The target is a WbuC cupin domain-containing protein from Bacteroidota, a cupin fold metalloprotein; the sequence shown may be one domain of it.

Target: MIKIDQQLVKDVIEYAKVNERKRKNFNFHPTAKDPMHRMIHASNPGTYVQPHKHENPDKTEAFIILQGKVLLVEFDDHGNIMDHFIMEAGTENYGVEVPPRAWHMLITLEENTLFYEVKNGPWDPTDDKFFADWAPKEGDANCDEYIHSILNRLSL

Starting 68-residue minibinder: SRYFPPEIDFDKYARLGMTDEQVERAIAKSPNPDAEIFLEGYDSLKAKGIPPKERLRILAEAQKNYGQ

A model of the two together, with the target as the first chain:
Amino acid sequence: MIKIDQQLVKDVIEYAKVNERKRKNFNFHPTAKDPMHRMIHASNPGTYVQPHKHENPDKTEAFIILQGKVLLVEFDDHGNIMDHFIMEAGTENYGVEVPPRAWHMLITLEENTLFYEVKNGPWDPTDDKFFADWAPKEGDANCDEYIHSILNRLSL
Amino acid sequence: SRYFPPEIDFDKYARLGMTDEQVERAIAKSPNPDAEIFLEGYDSLKAKGIPPKERLRILAEAQKNYGQ
């Protein structure tokens, strides 16, 4: 039994606070071949994960908010926003299911945000994420500008 | 953090020109909780015929993106 308790949550949040990438995950699956990948994420505003999809192999994802606030955005193949949802702790906006092949992005809206992710395995270093060419790569100078452009397009 | 060991330095293994056996042993000995996952990743890339230095470059990037 691995307890998802105050001690584990504190450790992940503290790592995310000092991490240059402003985020940290903790994985519960022991191997890449595990058919069911489960993890928690600590994340802070300014975290940038390039919009991506999971295709060939297809992967389904579920995100459940535990603490804080996350905007989930879905795009078409050209970077136009198709849908969005804000999952927020302490409300009835609990989470999002992301189907395979859907372009999606998470934008953290609150300090010390924590969420749970489930994704089917296996994991391989070459085919886990297909990154969107119409969005900045992580480390590009315009990542923050891009995040703000998404927020503005949604009147947030 | 004292609760999270450092990431695996795949770029170092490439700079040292380590053999497949040396790389596999170094990953297996790592205190990183994801070490087994990255060992499986290395062996998968080897099975695809990808050269050692390129495998290490791919794993360095994949480690950055692992988990989201």

The site on the target spans a helical face bearing Asp11, Val12 and Tyr15, strand residues including Lys24 to Asn27, and loops around Arg21, Ala32 and Trp123. All structures and effects described here come from computation, not experiment. Each design makes replacements in the reference, the best binder so far, and is compared with it.

In design 1, p.Tyr3Arg likely favors complex formation. Tyrosine in this binder loop only rests against target Asp11. Arginine forms a salt bridge with that carboxylate and also reaches target Leu8 and Phe26, suggesting that a long, positive side chain suits this mixed acidic and nonpolar patch. This design becomes the reference.

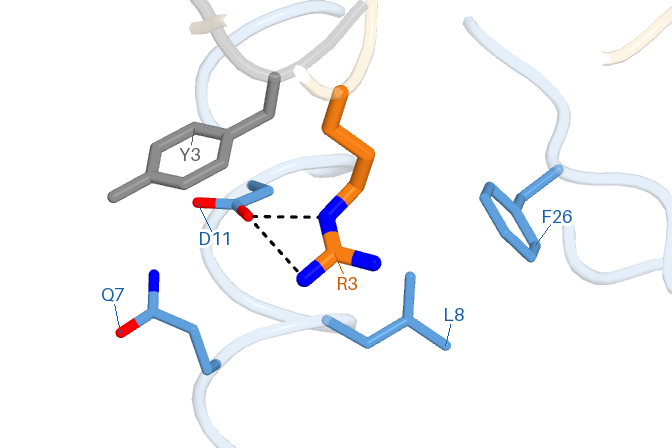
The p.Tyr3Arg replacement beside target Leu8, Asp11 and Phe26, with the old side chain gray, the new one orange and target residues blue. Only one of the repeated predictions is pictured each time, with dashes for its possible hydrogen bonds; the text goes by what most predictions agree on, which may be fewer bonds.

For design 2, p.Asp34Tyr versus the reference gives weaker predicted binding. The loop aspartate hydrogen-bonds to target Asn27, whereas the tyrosine variant cannot be placed reliably on the target. A bulky ring may fit poorly here, but its contacts are unknown. Asp34 stays.

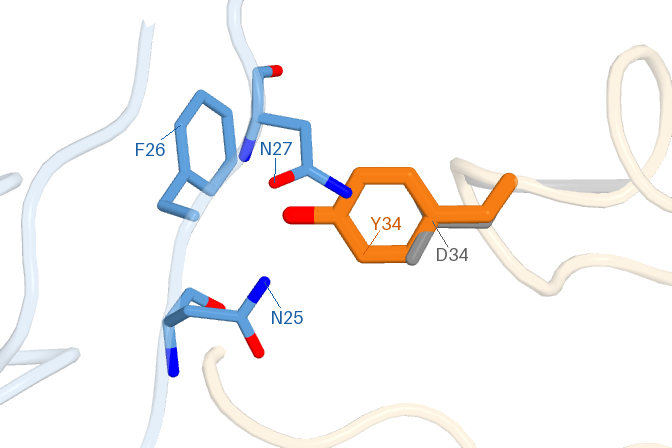
The p.Asp34Tyr variant, laid onto the earlier design's pose, near target Asn25, Phe26 and Asn27.

Introduced together in design 3, p.Phe4Trp and p.Ala62Phe leave predicted affinity about the same. Loop residue Trp4 keeps the contacts of phenylalanine with target Val12, Tyr15, Lys24 and Phe26, loses Asp11, and hydrogen-bonds to the Asn25 backbone. In helix 4, Phe62 meets target Trp123 and Pro125, as alanine does. The larger rings bring no net benefit as a pair, and neither is retained.

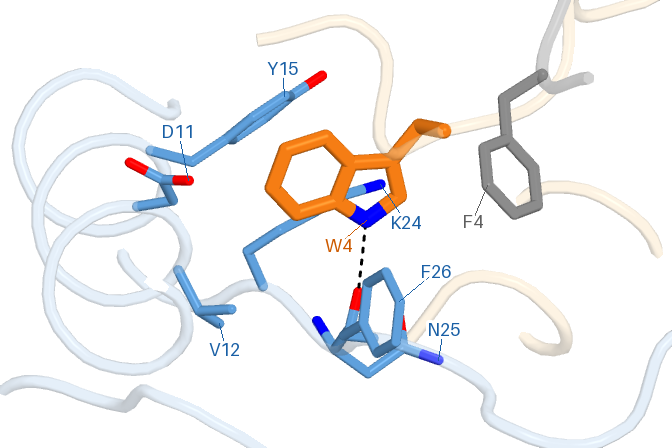
The p.Phe4Trp replacement near target Val12, Tyr15, Asn25 and Phe26, with the old binder laid onto the new pose.

In design 4, p.Glu36His is expected to hinder binding. The helix 3 glutamate only grazes target Pro30 and Thr31, while histidine lies against Pro30 and hydrogen-bonds to its backbone. These added contacts do not explain the decline, and the reference is unchanged.

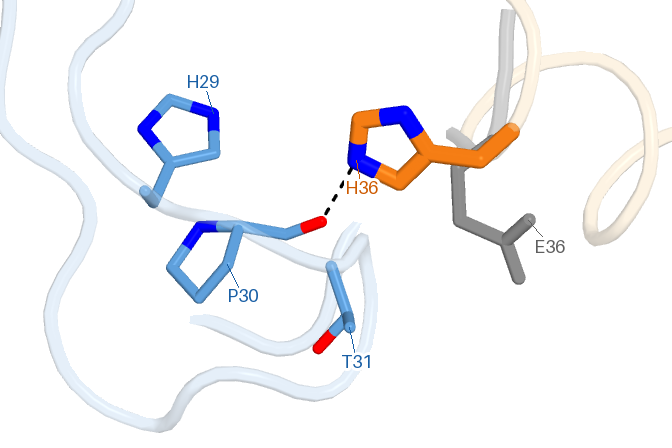
The p.Glu36His replacement beside target His29, Pro30 and Thr31.

With p.Ile37Val introduced in design 5, modelled affinity rises. The shorter helix 3 side chain keeps target Ala32 and Trp123 and exchanges Thr31 for Lys33. Binder Asp34 meanwhile leaves target Asn27 to lie against Thr31 and Ala32, hydrogen-bonding to the backbone of the latter. One less carbon may let the helix settle better against this target loop. Val37 is carried forward.

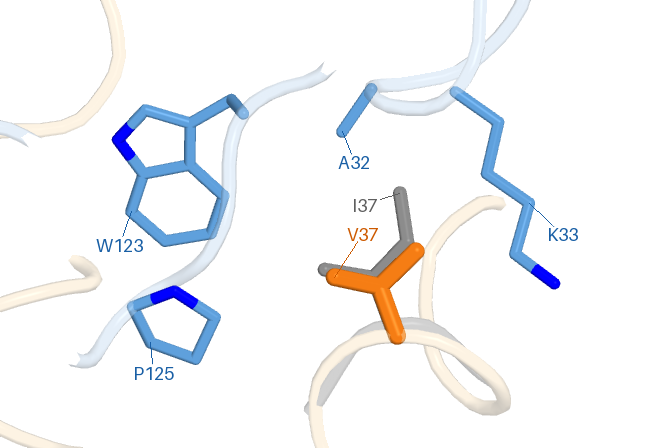
The p.Ile37Val replacement near target Ala32, Lys33 and Trp123, with the old binder laid onto the new pose.

In design 6, p.Val37Tyr with p.Asn65Glu likely disfavors complex formation by a large margin. Tyr37 keeps target Ala32 and Lys33 but loses Trp123. In helix 4, Glu65 replaces hydrogen bonds to target Arg21 and Lys129 with salt bridges, yet sits near the similarly charged target Glu138. An oversized ring, repulsion or both could be responsible, and the pair is dropped.

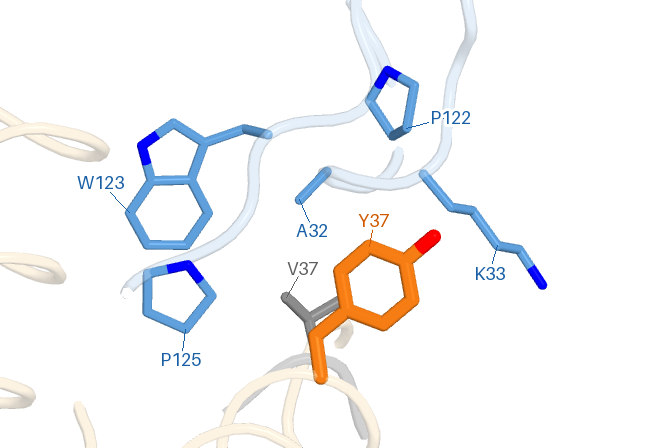
The p.Val37Tyr replacement near target Ala32, Lys33, Trp123 and Pro125.

For design 7, p.Asp34Arg versus the reference gives far weaker predicted binding. Aspartate nestles against target Thr31 and Ala32, but the arginine variant has no trustworthy binding arrangement. Together with design 2, this suggests that the position needs the small size or negative charge of aspartate, which is kept.

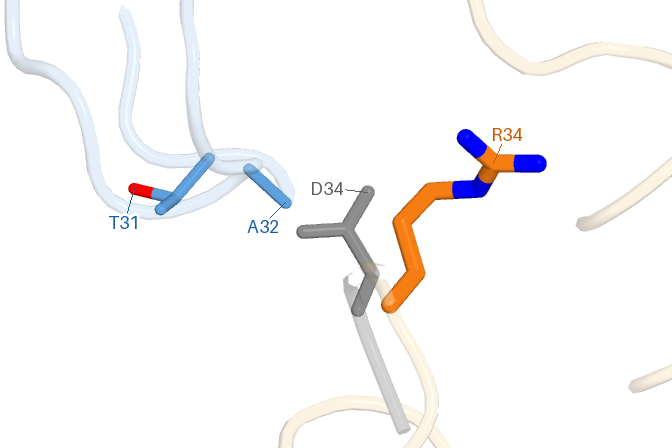
The p.Asp34Arg replacement beside target Thr31 and Ala32.

Introduced in design 8, p.Lys64Arg and p.Gly67Leu improve computed affinity. Arg64, in helix 4, keeps the backbone hydrogen bond to target Arg21 and now lies against that residue despite their shared charge. In the terminal loop, the backbone hydrogen bond at position 67 moves from target His41 to Lys24, and binder Val37 gains target Pro125. The benefit may reflect a reseated binder end, but cannot be assigned to either replacement. Both enter the reference.

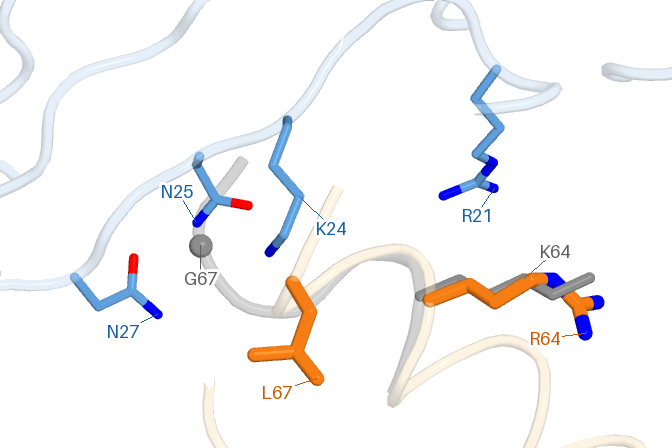
The p.Gly67Leu and p.Lys64Arg replacements near target Arg21, Lys24 and Asn25, with the old binder laid onto the new pose.

In design 9, p.Glu61Asp with p.Gln68Tyr is predicted to hinder binding. Shortening the helix 4 glutamate removes its salt bridge with target Arg21, though also its proximity to the negative target Glu138. The terminal glutamine engages target Asn19, Arg21 and Asn25; tyrosine instead moves to His41, Val49 and Phe115, with a backbone hydrogen bond to His52. The new nonpolar contacts apparently do not repay the lost polar ones, and neither replacement is adopted.

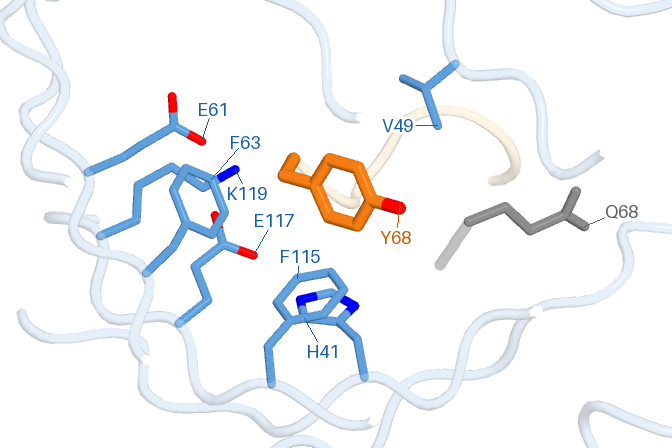
The p.Gln68Tyr replacement near target His41, Val49 and Phe115, with the old binder laid onto the new pose.

With p.Phe4Ala introduced in design 10, predicted affinity falls sharply. The phenyl ring lies among target Val12, Tyr15, Lys24 and Phe26, whereas alanine makes no lasting contact. A methyl group presumably cannot cover this largely nonpolar patch, which points to Phe4 as an anchor. It remains in place.

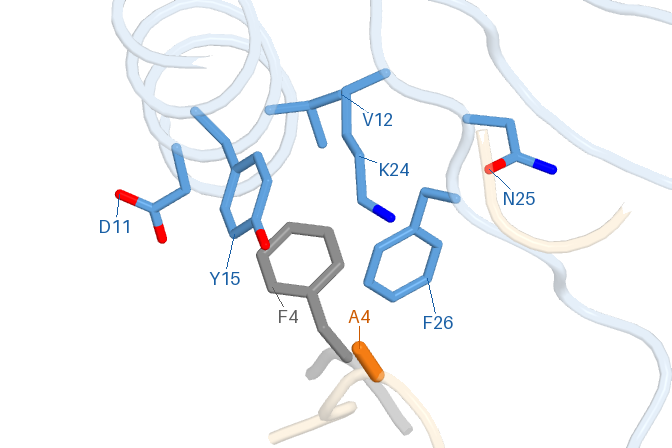
The p.Phe4Ala replacement near target Val12, Tyr15, Lys24 and Phe26.

In design 11, p.Ser30Ala with p.Ser44Lys likely favors complex formation. Neither serine touches the target consistently in the reference, nor does Ala30 in its loop. Lys44 extends from helix 3 to form a salt bridge with target Asp124 and lie against Thr126. This charge pairing is the more evident explanation, although an indirect effect of Ala30 is not excluded. Both are carried forward.

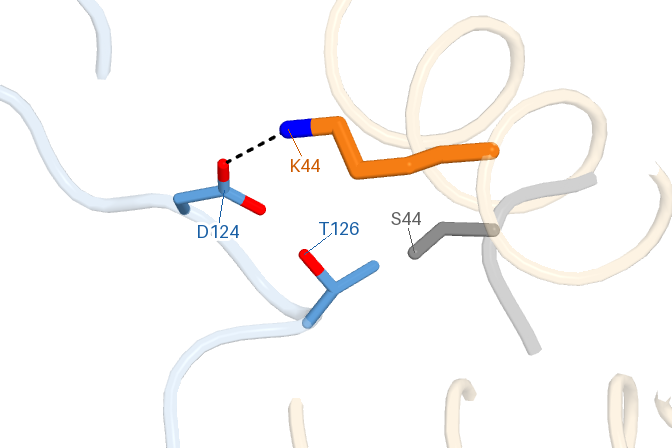
The p.Ser44Lys replacement beside target Asp124 and Thr126.

For design 12, p.Lys44Gln with p.Leu67Lys gives weaker modelled binding than the reference. Neutral Gln44 hydrogen-bonds to target Thr126 but gives up the Asp124 salt bridge. Lys67 keeps the backbone hydrogen bond that leucine now makes to target Arg21, while neighboring binder Gln68 loses contacts with target Arg23 and Asn25. The result fits a preference for positive charge at position 44 without isolating it. The reference stands.

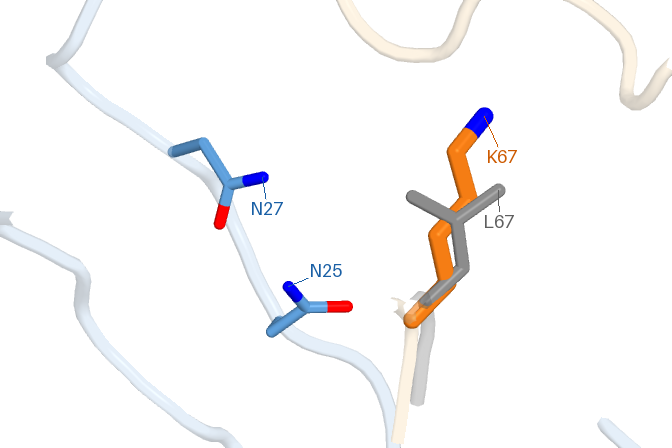
The p.Leu67Lys replacement near target Asn25 and Asn27.

Introduced in design 13, p.Arg3Tyr and p.Gln68Val severely compromise expected affinity. Tyr3 retains only target Phe26, losing Leu8 and the Asp11 salt bridge. Val68 merely brushes target Arg21 and Arg23, where glutamine hydrogen-bonds to Arg23 and Asn25. Design 1 suggests that the reversion to tyrosine contributes, and the lost terminal bonds may add to the cost. Both replacements are discarded.

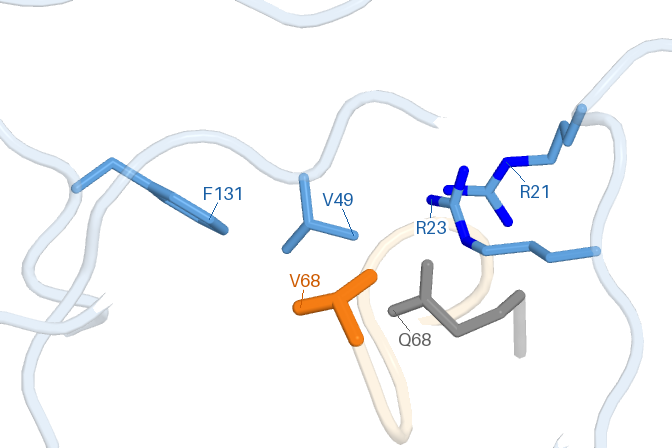
The p.Gln68Val replacement near target Arg21 and Arg23, with the old binder laid onto the new pose.

In design 14, p.Arg3Leu with p.Ala62Glu is computed to hinder binding. Leucine preserves contact with target Leu8, Asp11 and Phe26 but cannot form the salt bridge. Glu62 gains one with target Lys129, yet places a carboxylate against nonpolar Trp123 and Pro125, where alanine sits in the reference. Either change could account for the decline, and neither is kept.

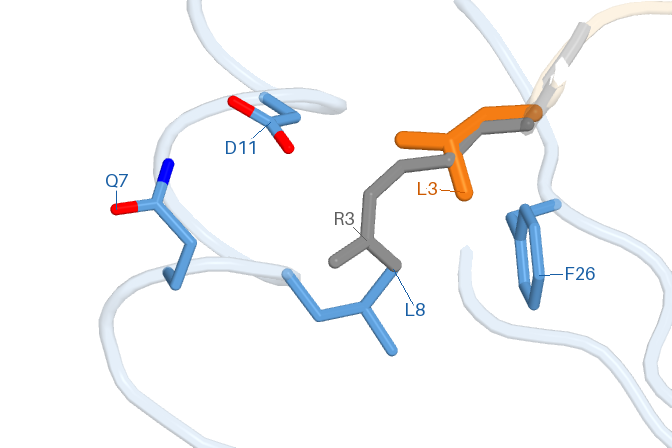
The p.Arg3Leu replacement beside target Leu8, Asp11 and Phe26.

With p.Phe38Gln introduced in design 15, predicted affinity falls. Both side chains reach from helix 3 to target Trp123 and Pro125, so the partners are unchanged. A polar amide is probably a poorer match for these rings than a phenyl group. Phe38 is retained.

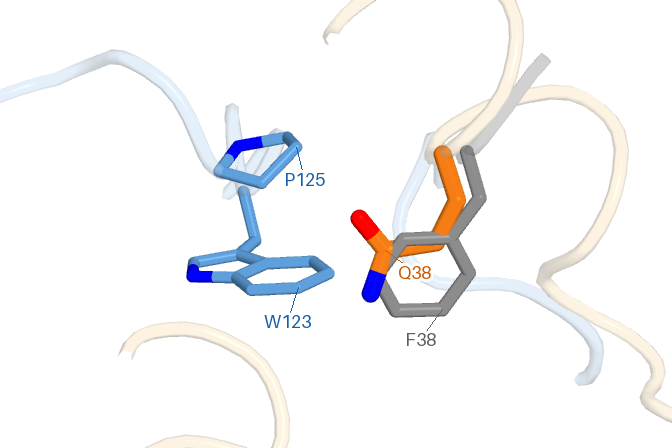
The p.Phe38Gln replacement beside target Trp123 and Pro125.

In design 16, p.Phe4Tyr with p.Val37Ala likely disfavors complex formation to a large degree. Tyr4 keeps target Tyr15, Lys24 and Phe26 but loses Asp11 and Val12, and binder Arg3 loses its close fit against target Leu8 and Asp11. Ala37 gives up target Trp123 and scarcely reaches Lys33 and Pro125. The added hydroxyl may disturb one patch while alanine underfills the other, though their shares are unresolved. The pair is not adopted.

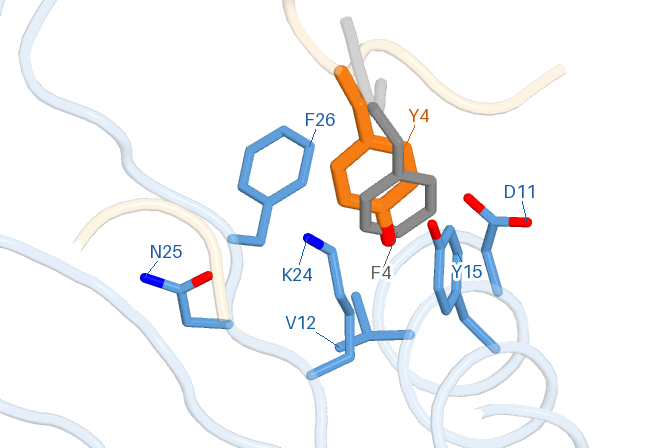
The p.Phe4Tyr replacement near target Asp11, Val12, Tyr15 and Phe26.

The best binder overall is design 11, which carries p.Tyr3Arg, p.Ser30Ala, p.Ile37Val, p.Ser44Lys, p.Lys64Arg and p.Gly67Leu. Its interface is modelled with confidence, and it is predicted to bind far better than the starting design.

Final binder: SRRFPPEIDFDKYARLGMTDEQVERAIAKAPNPDAEVFLEGYDKLKAKGIPPKERLRILAEAQRNYLQ

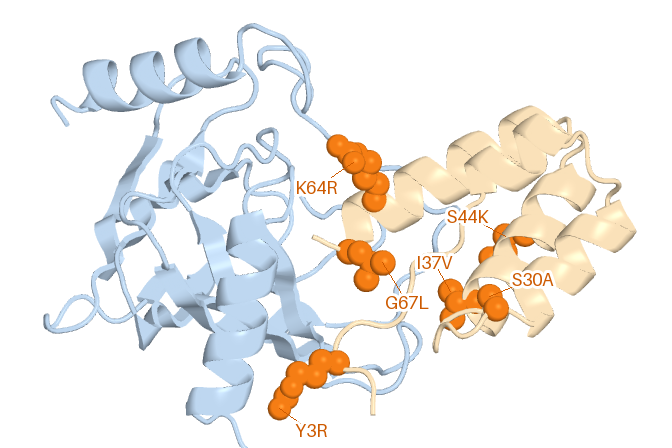
The whole final complex, with the target pale blue, the binder pale orange and side chains that differ from the start as orange spheres.

For this target, the predictions favor nonpolar side chains on two patches, each with a positive residue alongside. Binder Phe4 covers the patch around target Val12, Tyr15 and Phe26, while Arg3 pairs with Asp11. Binder Val37, Phe38 and Ala62 meet target Trp123 and Pro125, while Lys44 pairs with Asp124. Asp34 suits the target loop at Thr31 and Ala32. At the binder's end, Arg64 forms a salt bridge with target Glu138, Leu67 bonds through its backbone to Arg21, and Gln68 hydrogen-bonds to Arg23 and Asn25, although their separate contributions are unresolved.

The predictions argue against alanine at binder position 4, large replacements for Asp34, histidine at 36 and glutamine at 38. On the less direct evidence of paired replacements, they also disfavor side chains much larger or smaller than valine at 37, loss of positive charge at 44, and tyrosine or valine at 68. A new hydrogen bond or salt bridge does not by itself ensure better predicted binding.